# A minibinder for YaaA, one substitution at a time

Our target is YaaA, an S4 domain-containing protein from Bacilli, and the sequence we use may be just one domain of it. The site combines hydrophobic and aromatic side chains, exposed loop backbone and several acidic residues.

Here is the target: MQQLKLDTPYITLGQLLKRLDLISSGGHAKFFLEDVAVKINGQIEHRRGKKIYPQDVVDIEGYEPLQVV

And here is our starting design, an 87-residue minibinder: PNYDAPVDRLLAVAADMMTREAMRRFKRRFRRILEFDGLSEDDARRIARRVAEAYREKRRRDPGFPARSVLIFLIRALMLVVKAHLQ

Here is the predicted structure of the unmutated complex.
Amino acid sequence: MQQLKLDTPYITLGQLLKRLDLISSGGHAKFFLEDVAVKINGQIEHRRGKKIYPQDVVDIEGYEPLQVV
Amino acid sequence: PNYDAPVDRLLAVAADMMTREAMRRFKRRFRRILEFDGLSEDDARRIARRVAEAYREKRRRDPGFPARSVLIFLIRALMLVVKAHLQ
Repeated sequence: MQQLKLDTPYITLGQLLKRLDLISSGGHAKFFLEDVAVKINGQIEHRRGKKIYPQDVVDIEGYEPLQVV
Repeated sequence: PNYDAPVDRLLAVAADMMTREAMRRFKRRFRRILEFDGLSEDDARRIARRVAEAYREKRRRDPGFPARSVLIFLIRALMLVVKAHLQ
């Protein structure tokens, strides 16, 4: 499982997607989330503003599972 | 602008590893991104060619690259190519 280290208490899903180069702006997050299934701790998430905390597991369709640390 | 022709040519390169549904998802994404950034049909042709090149290089470097990862690879490649194009 890949790990992504946070320098902050959390990041939003949109920020995570930008950090992974899957979107170029927060505005693109909505389009991405319509096309690619994203689960946080096993739950489908469609909101770019969803907060992701240390120890959360993010599963992006086609990626290896990623744990935020 | 006609984004369909360039994206269809790009997807032909990856068709052996993509379902029809995955191809439709990417095509929708390609169109939305280029429309959002106001890109021309000429831009679409250049971008699609560069994404196809990136995909072919990935296939050469990683023969075990799984089919399930192709859609997300193409989306990421598209975003990086568009970002570079706009610089």

The binder's helix 2 faces target H28, F31, E34 and D35, while its helix 4 lies against target F32 and the loops around L22 and Y63. Every structure and binding effect we discuss is computed, not measured. Each mutant is made from the best design so far, which we call the template.

## 1. R29K

We begin on helix 2, where binder R29 forms a salt bridge with target D35, rests against F31 and hydrogen-bonds to its backbone. With lysine here, the predicted grip on the target is looser than before. The mutant has no reliable pose to inspect, but positive charge alone apparently cannot reproduce what arginine does.

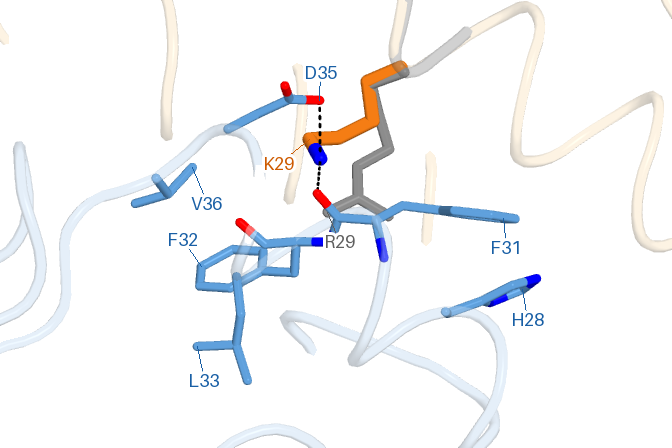
R29K near target F31 and D35, with the old side chain gray, the new one orange and target residues blue. Here and below, any dashes link polar atoms that lie close in one sampled model; only those that persist from model to model count as bonds in the text.

## 2. I72E

On helix 4, binder I72 nestles among target L22, F32, V36, G62 and Y63. According to the prediction, glutamate here makes the binder far worse at holding the target. The new contacts are uncertain, but burying a charge in such hydrophobic surroundings is probably costly.

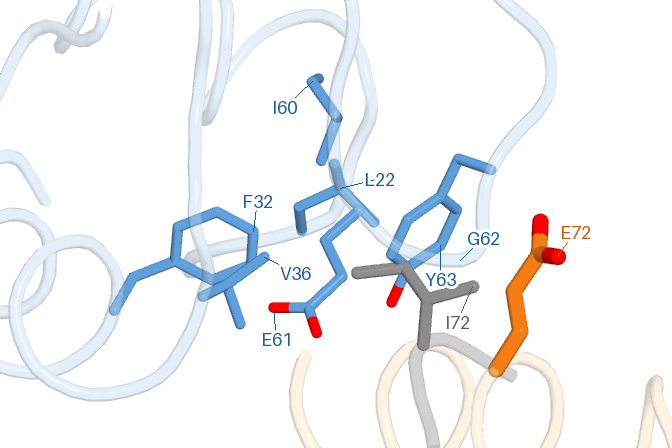
I72E among target L22, F32, V36 and Y63.

## 3. M18L

Binder M18 lies in a loop and makes no lasting contact with the target. The M18L substitution is roughly neutral for predicted affinity, so we keep methionine. Leucine also stays clear of the target, which likely explains the indifference.

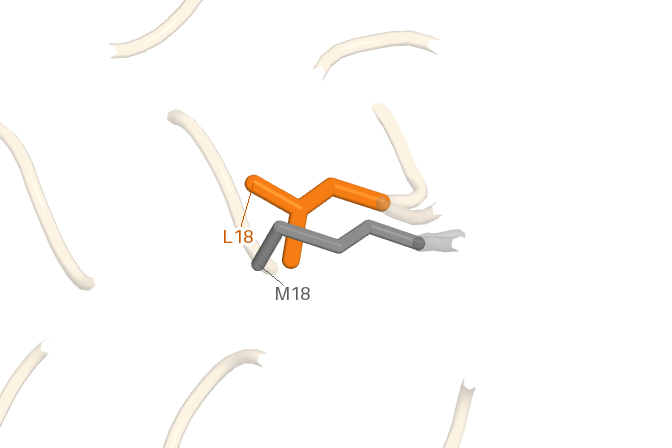
M18L, with no target residue near enough to be drawn.

## 4. I72L

Back at binder I72, between target L22, F32 and their neighbors, we try its isomer, leucine. In the model, this appears to compromise binding. We get no trustworthy pose, but since both residues are hydrophobic and equal in size, the place where the side chain branches may matter.

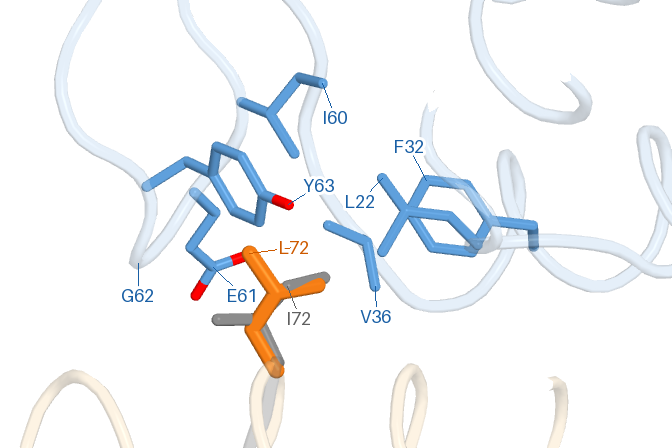
I72L among target L22, F32, V36 and Y63.

## 5. R29S

Now small, neutral serine replaces binder R29, the arginine that engages target F31 and D35. The predicted interface is likely better than the template's, and we carry R29S forward.

Serine only grazes D35, so the contacts do not explain the gain. One possibility is that a long cationic side chain is uncomfortable so close to binder R25, R28 and R32, which would apply to lysine too.

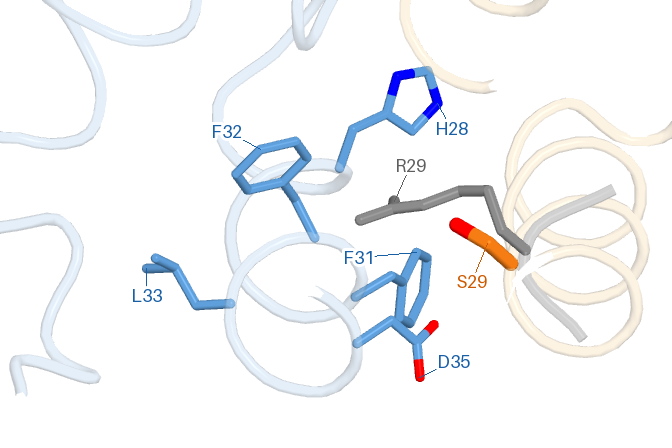
R29S near target F31, F32 and D35.

## 6. M79N

Binder M79, on helix 4, lies against target L22, I23, S24 and H28. With asparagine in its place, the modelled grip is tighter than before, and M79N joins the template.

Asparagine still nestles against L22 and I23, and it hydrogen-bonds to the backbone of L22 and S24 and to the S24 side chain. Its own backbone bonds to S24 as well, and elsewhere binder R25 settles against target D35. An amide can both donate and accept hydrogen bonds, which probably suits this exposed loop.

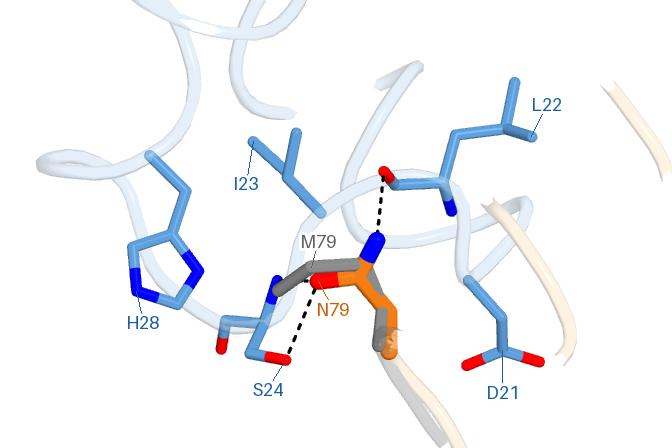
M79N beside target L22, I23, S24 and H28.

## 7. R32E

Next we reverse the charge of binder R32, which leans on target F31 from helix 2 and pairs with E34. The prediction is that R32E makes the binder worse at holding the target.

Glutamate keeps the F31 contact but loses the salt bridge, and binder N79 loses some contacts with target L22 and S24. Facing E34 with another acid is the likely problem.

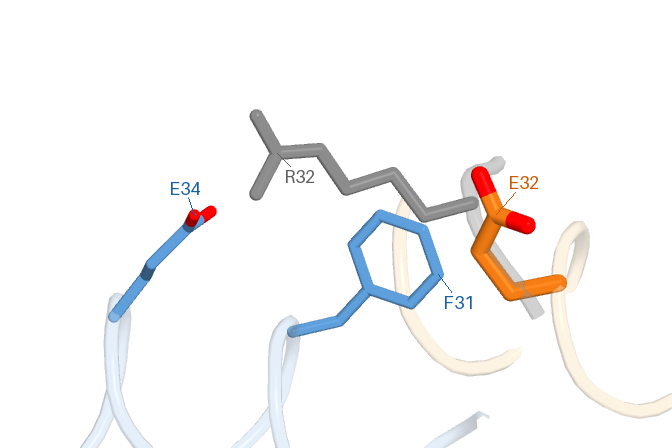
R32E beside target F31 and E34.

## 8. R76E

Binder R76, on helix 4, forms a salt bridge with target D21, hydrogen-bonds to the L20 backbone and lies along D21 and L22. Substituting glutamate greatly reduces predicted affinity.

Only the L22 contact survives. Binder K83 takes up a salt bridge with D21, but that seems a poor replacement for arginine's combination of charge, reach and hydrogen bonding.

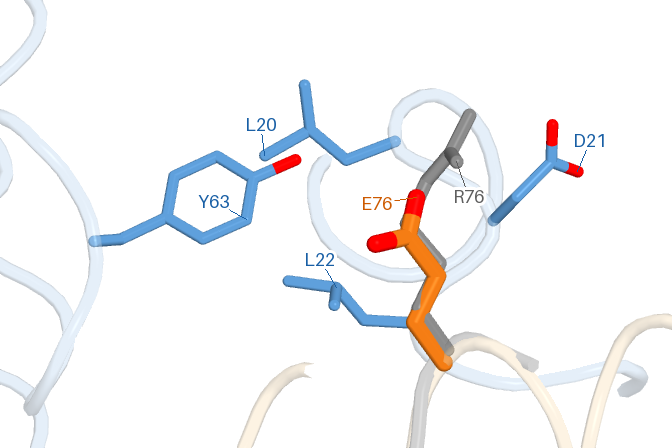
R76E near target L20, D21, L22 and Y63.

## 9. R28I

On helix 2, binder R28 forms a salt bridge with target D35, and we exchange it for isoleucine. In the calculation, this appears to compromise binding severely.

Isoleucine hardly reaches D35. Binder R32 now pairs with that aspartate, while R25 loses touch with it and N79 loses its backbone bond to target S24. The R28 salt bridge seems to be one that a neighbor cannot simply take over.

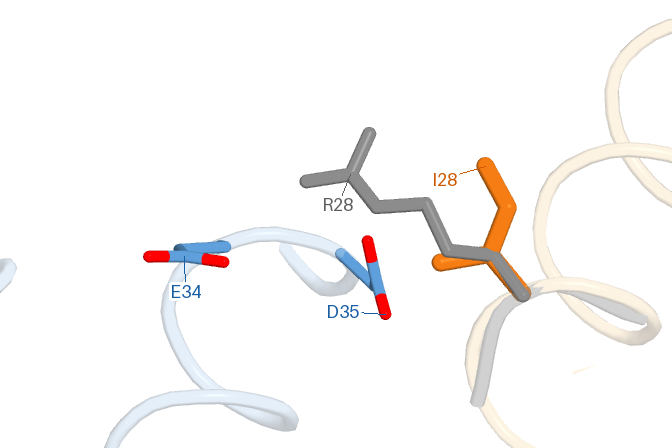
R28I near target E34 and D35.

## 10. L80H

Binder L80 rests against target D21 from helix 4. With histidine here, the computed interface is likely worse than the template's.

Histidine finds no stable partner on the target. Binder N79 gains a hydrogen bond to target H28 but loses some to S24, and binder I72 parts from target Y63. Leucine may therefore help seat the whole helix.

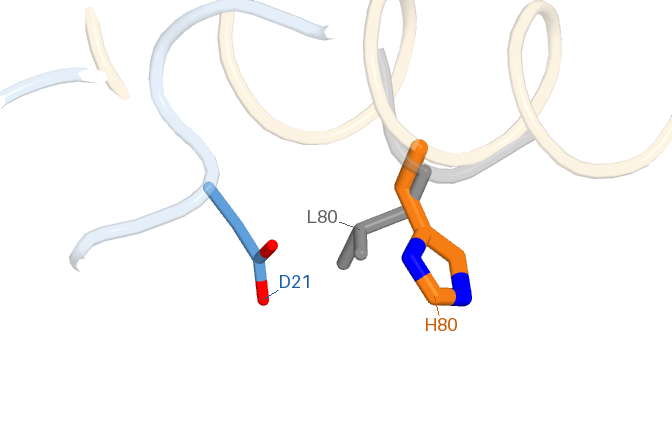
L80H beside target D21.

## 11. I72R

What about arginine at binder I72, in the hollow lined by target L22, F32, V36 and Y63? This mutant's predicted grip is far looser than before. Its placement is unresolved, but with both charges now faring badly, we can infer that the hollow prefers a nonpolar occupant.

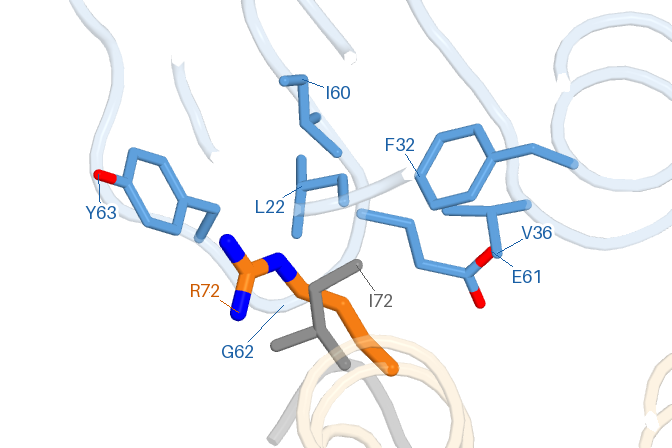
I72R among target L22, F32, V36 and Y63.

## 12. R76M

Methionine, long but uncharged, now replaces binder R76, the partner of target L20, D21 and L22. According to the prediction, the binder becomes far worse at holding the target.

Methionine touches L22 and Y63 but makes neither the salt bridge nor the backbone hydrogen bond, and contacts shift at binder S29, I72 and N79. Hydrophobic packing alone seems insufficient here.

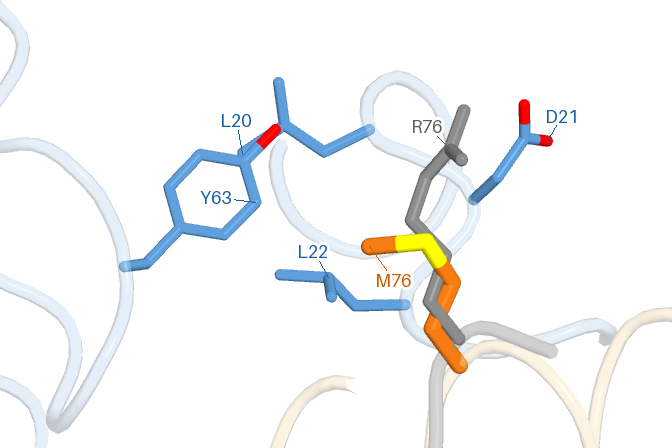
R76M near target L20, D21, L22 and Y63.

## 13. R76N

We stay with binder R76 and its bonds to target L20 and D21, and try short, polar asparagine. The substitution sharply reduces computed affinity.

Asparagine hydrogen-bonds to the D21 backbone but offers no salt bridge. Binder I72 loses target Y63, and binder N79 trades some bonds to target S24 for one to H28. Polarity without length and positive charge is apparently not enough.

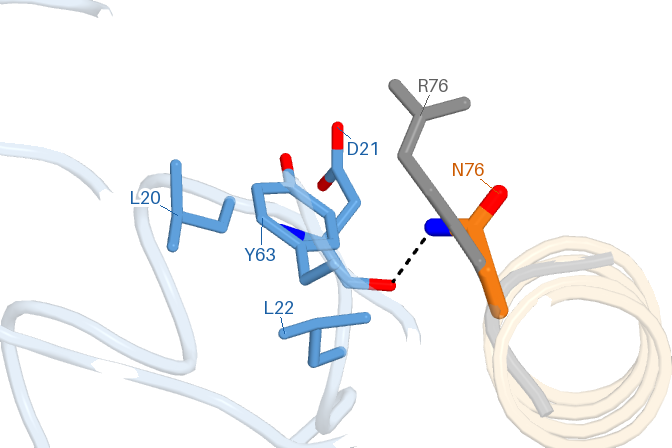
R76N near target L20, D21, L22 and Y63.

## 14. S29E

In the current template, binder S29 hydrogen-bonds to target D35. Changing it to glutamate appears about neutral for modelled binding, so serine stays.

Glutamate brings a like charge close to D35, and binder N79 loses some loop contacts. However, binder R32 gains a salt bridge to D35, which may offset those costs.

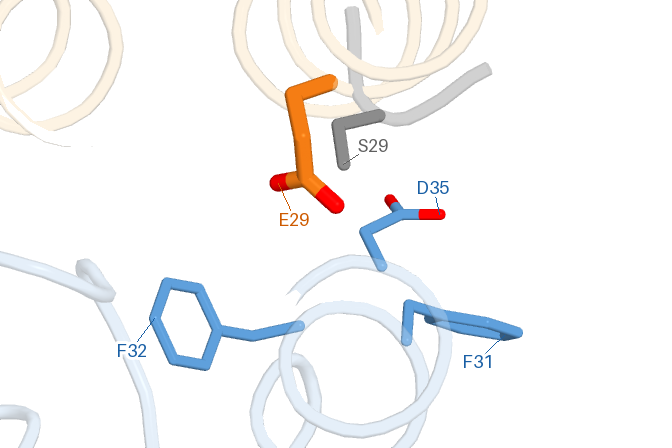
S29E near target F31, F32 and D35.

## 15. S29I

Now we exchange binder S29, with its hydrogen bond to target D35, for isoleucine. The predicted interface is likely far better than the template's, and we carry S29I forward.

Isoleucine presses against D35, while binder I72 loses contact with target V36. These changes alone hardly explain so large a gain. Perhaps a branched, nonpolar side chain fills this space better than serine or the flexible charged residues, while binder R28 satisfies the aspartate's charge.

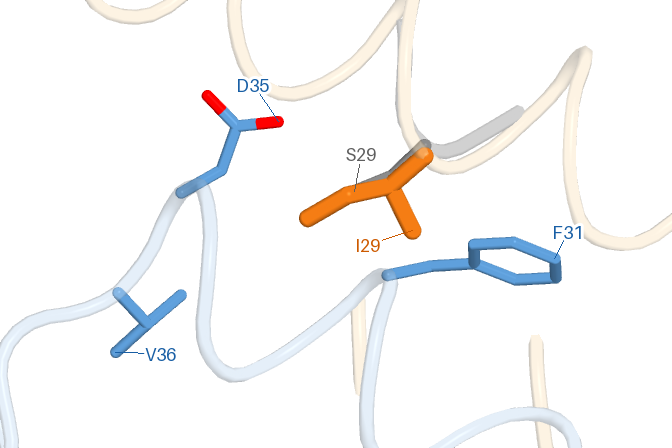
S29I near target F31, D35 and V36.

## 16. F36H

Binder F36, on helix 2, lies against target G27, H28 and F31. With histidine, the expected grip is about as tight as before, and we keep phenylalanine. The new ring loses G27 but still meets H28 and F31, which may be all this position requires.

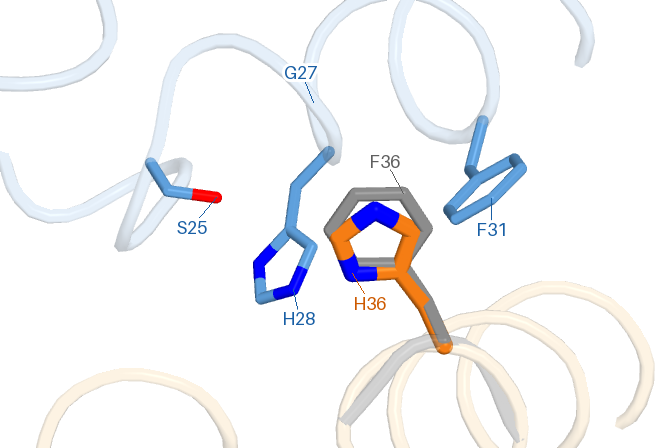
F36H beside target G27, H28 and F31.

## What YaaA wants from a binder

Our best design is R29I+M79N, with predicted binding far better than the start's and a confidently modelled interface.

Here is its sequence: PNYDAPVDRLLAVAADMMTREAMRRFKRIFRRILEFDGLSEDDARRIARRVAEAYREKRRRDPGFPARSVLIFLIRALNLVVKAHLQ

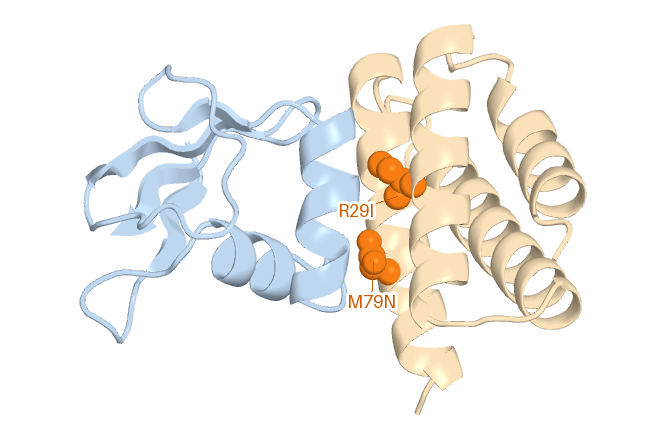
The final complex, with the target pale blue, the binder pale orange and the side chains of R29I+M79N as orange spheres.

On binder helix 4, the predictions favor isoleucine at 72 for the hollow around target L22 and F32, arginine at 76 for target D21 and the L20 backbone, and asparagine at 79 for the target loop from L22 to S24. At 80, they prefer leucine to histidine.

On helix 2, they favor arginines at 28 and 32 to pair with target D35 and E34, and nonpolar isoleucine at 29. At 36, either ring we try serves against target H28 and F31.

They argue against a charge or even leucine at 72, against giving up the arginines at 28, 32 and 76, and against a long positive side chain at 29. So although this site is rich in acids, the predictions favor positive charge only at particular positions, alongside well-fitted nonpolar side chains and hydrogen bonds to exposed backbone.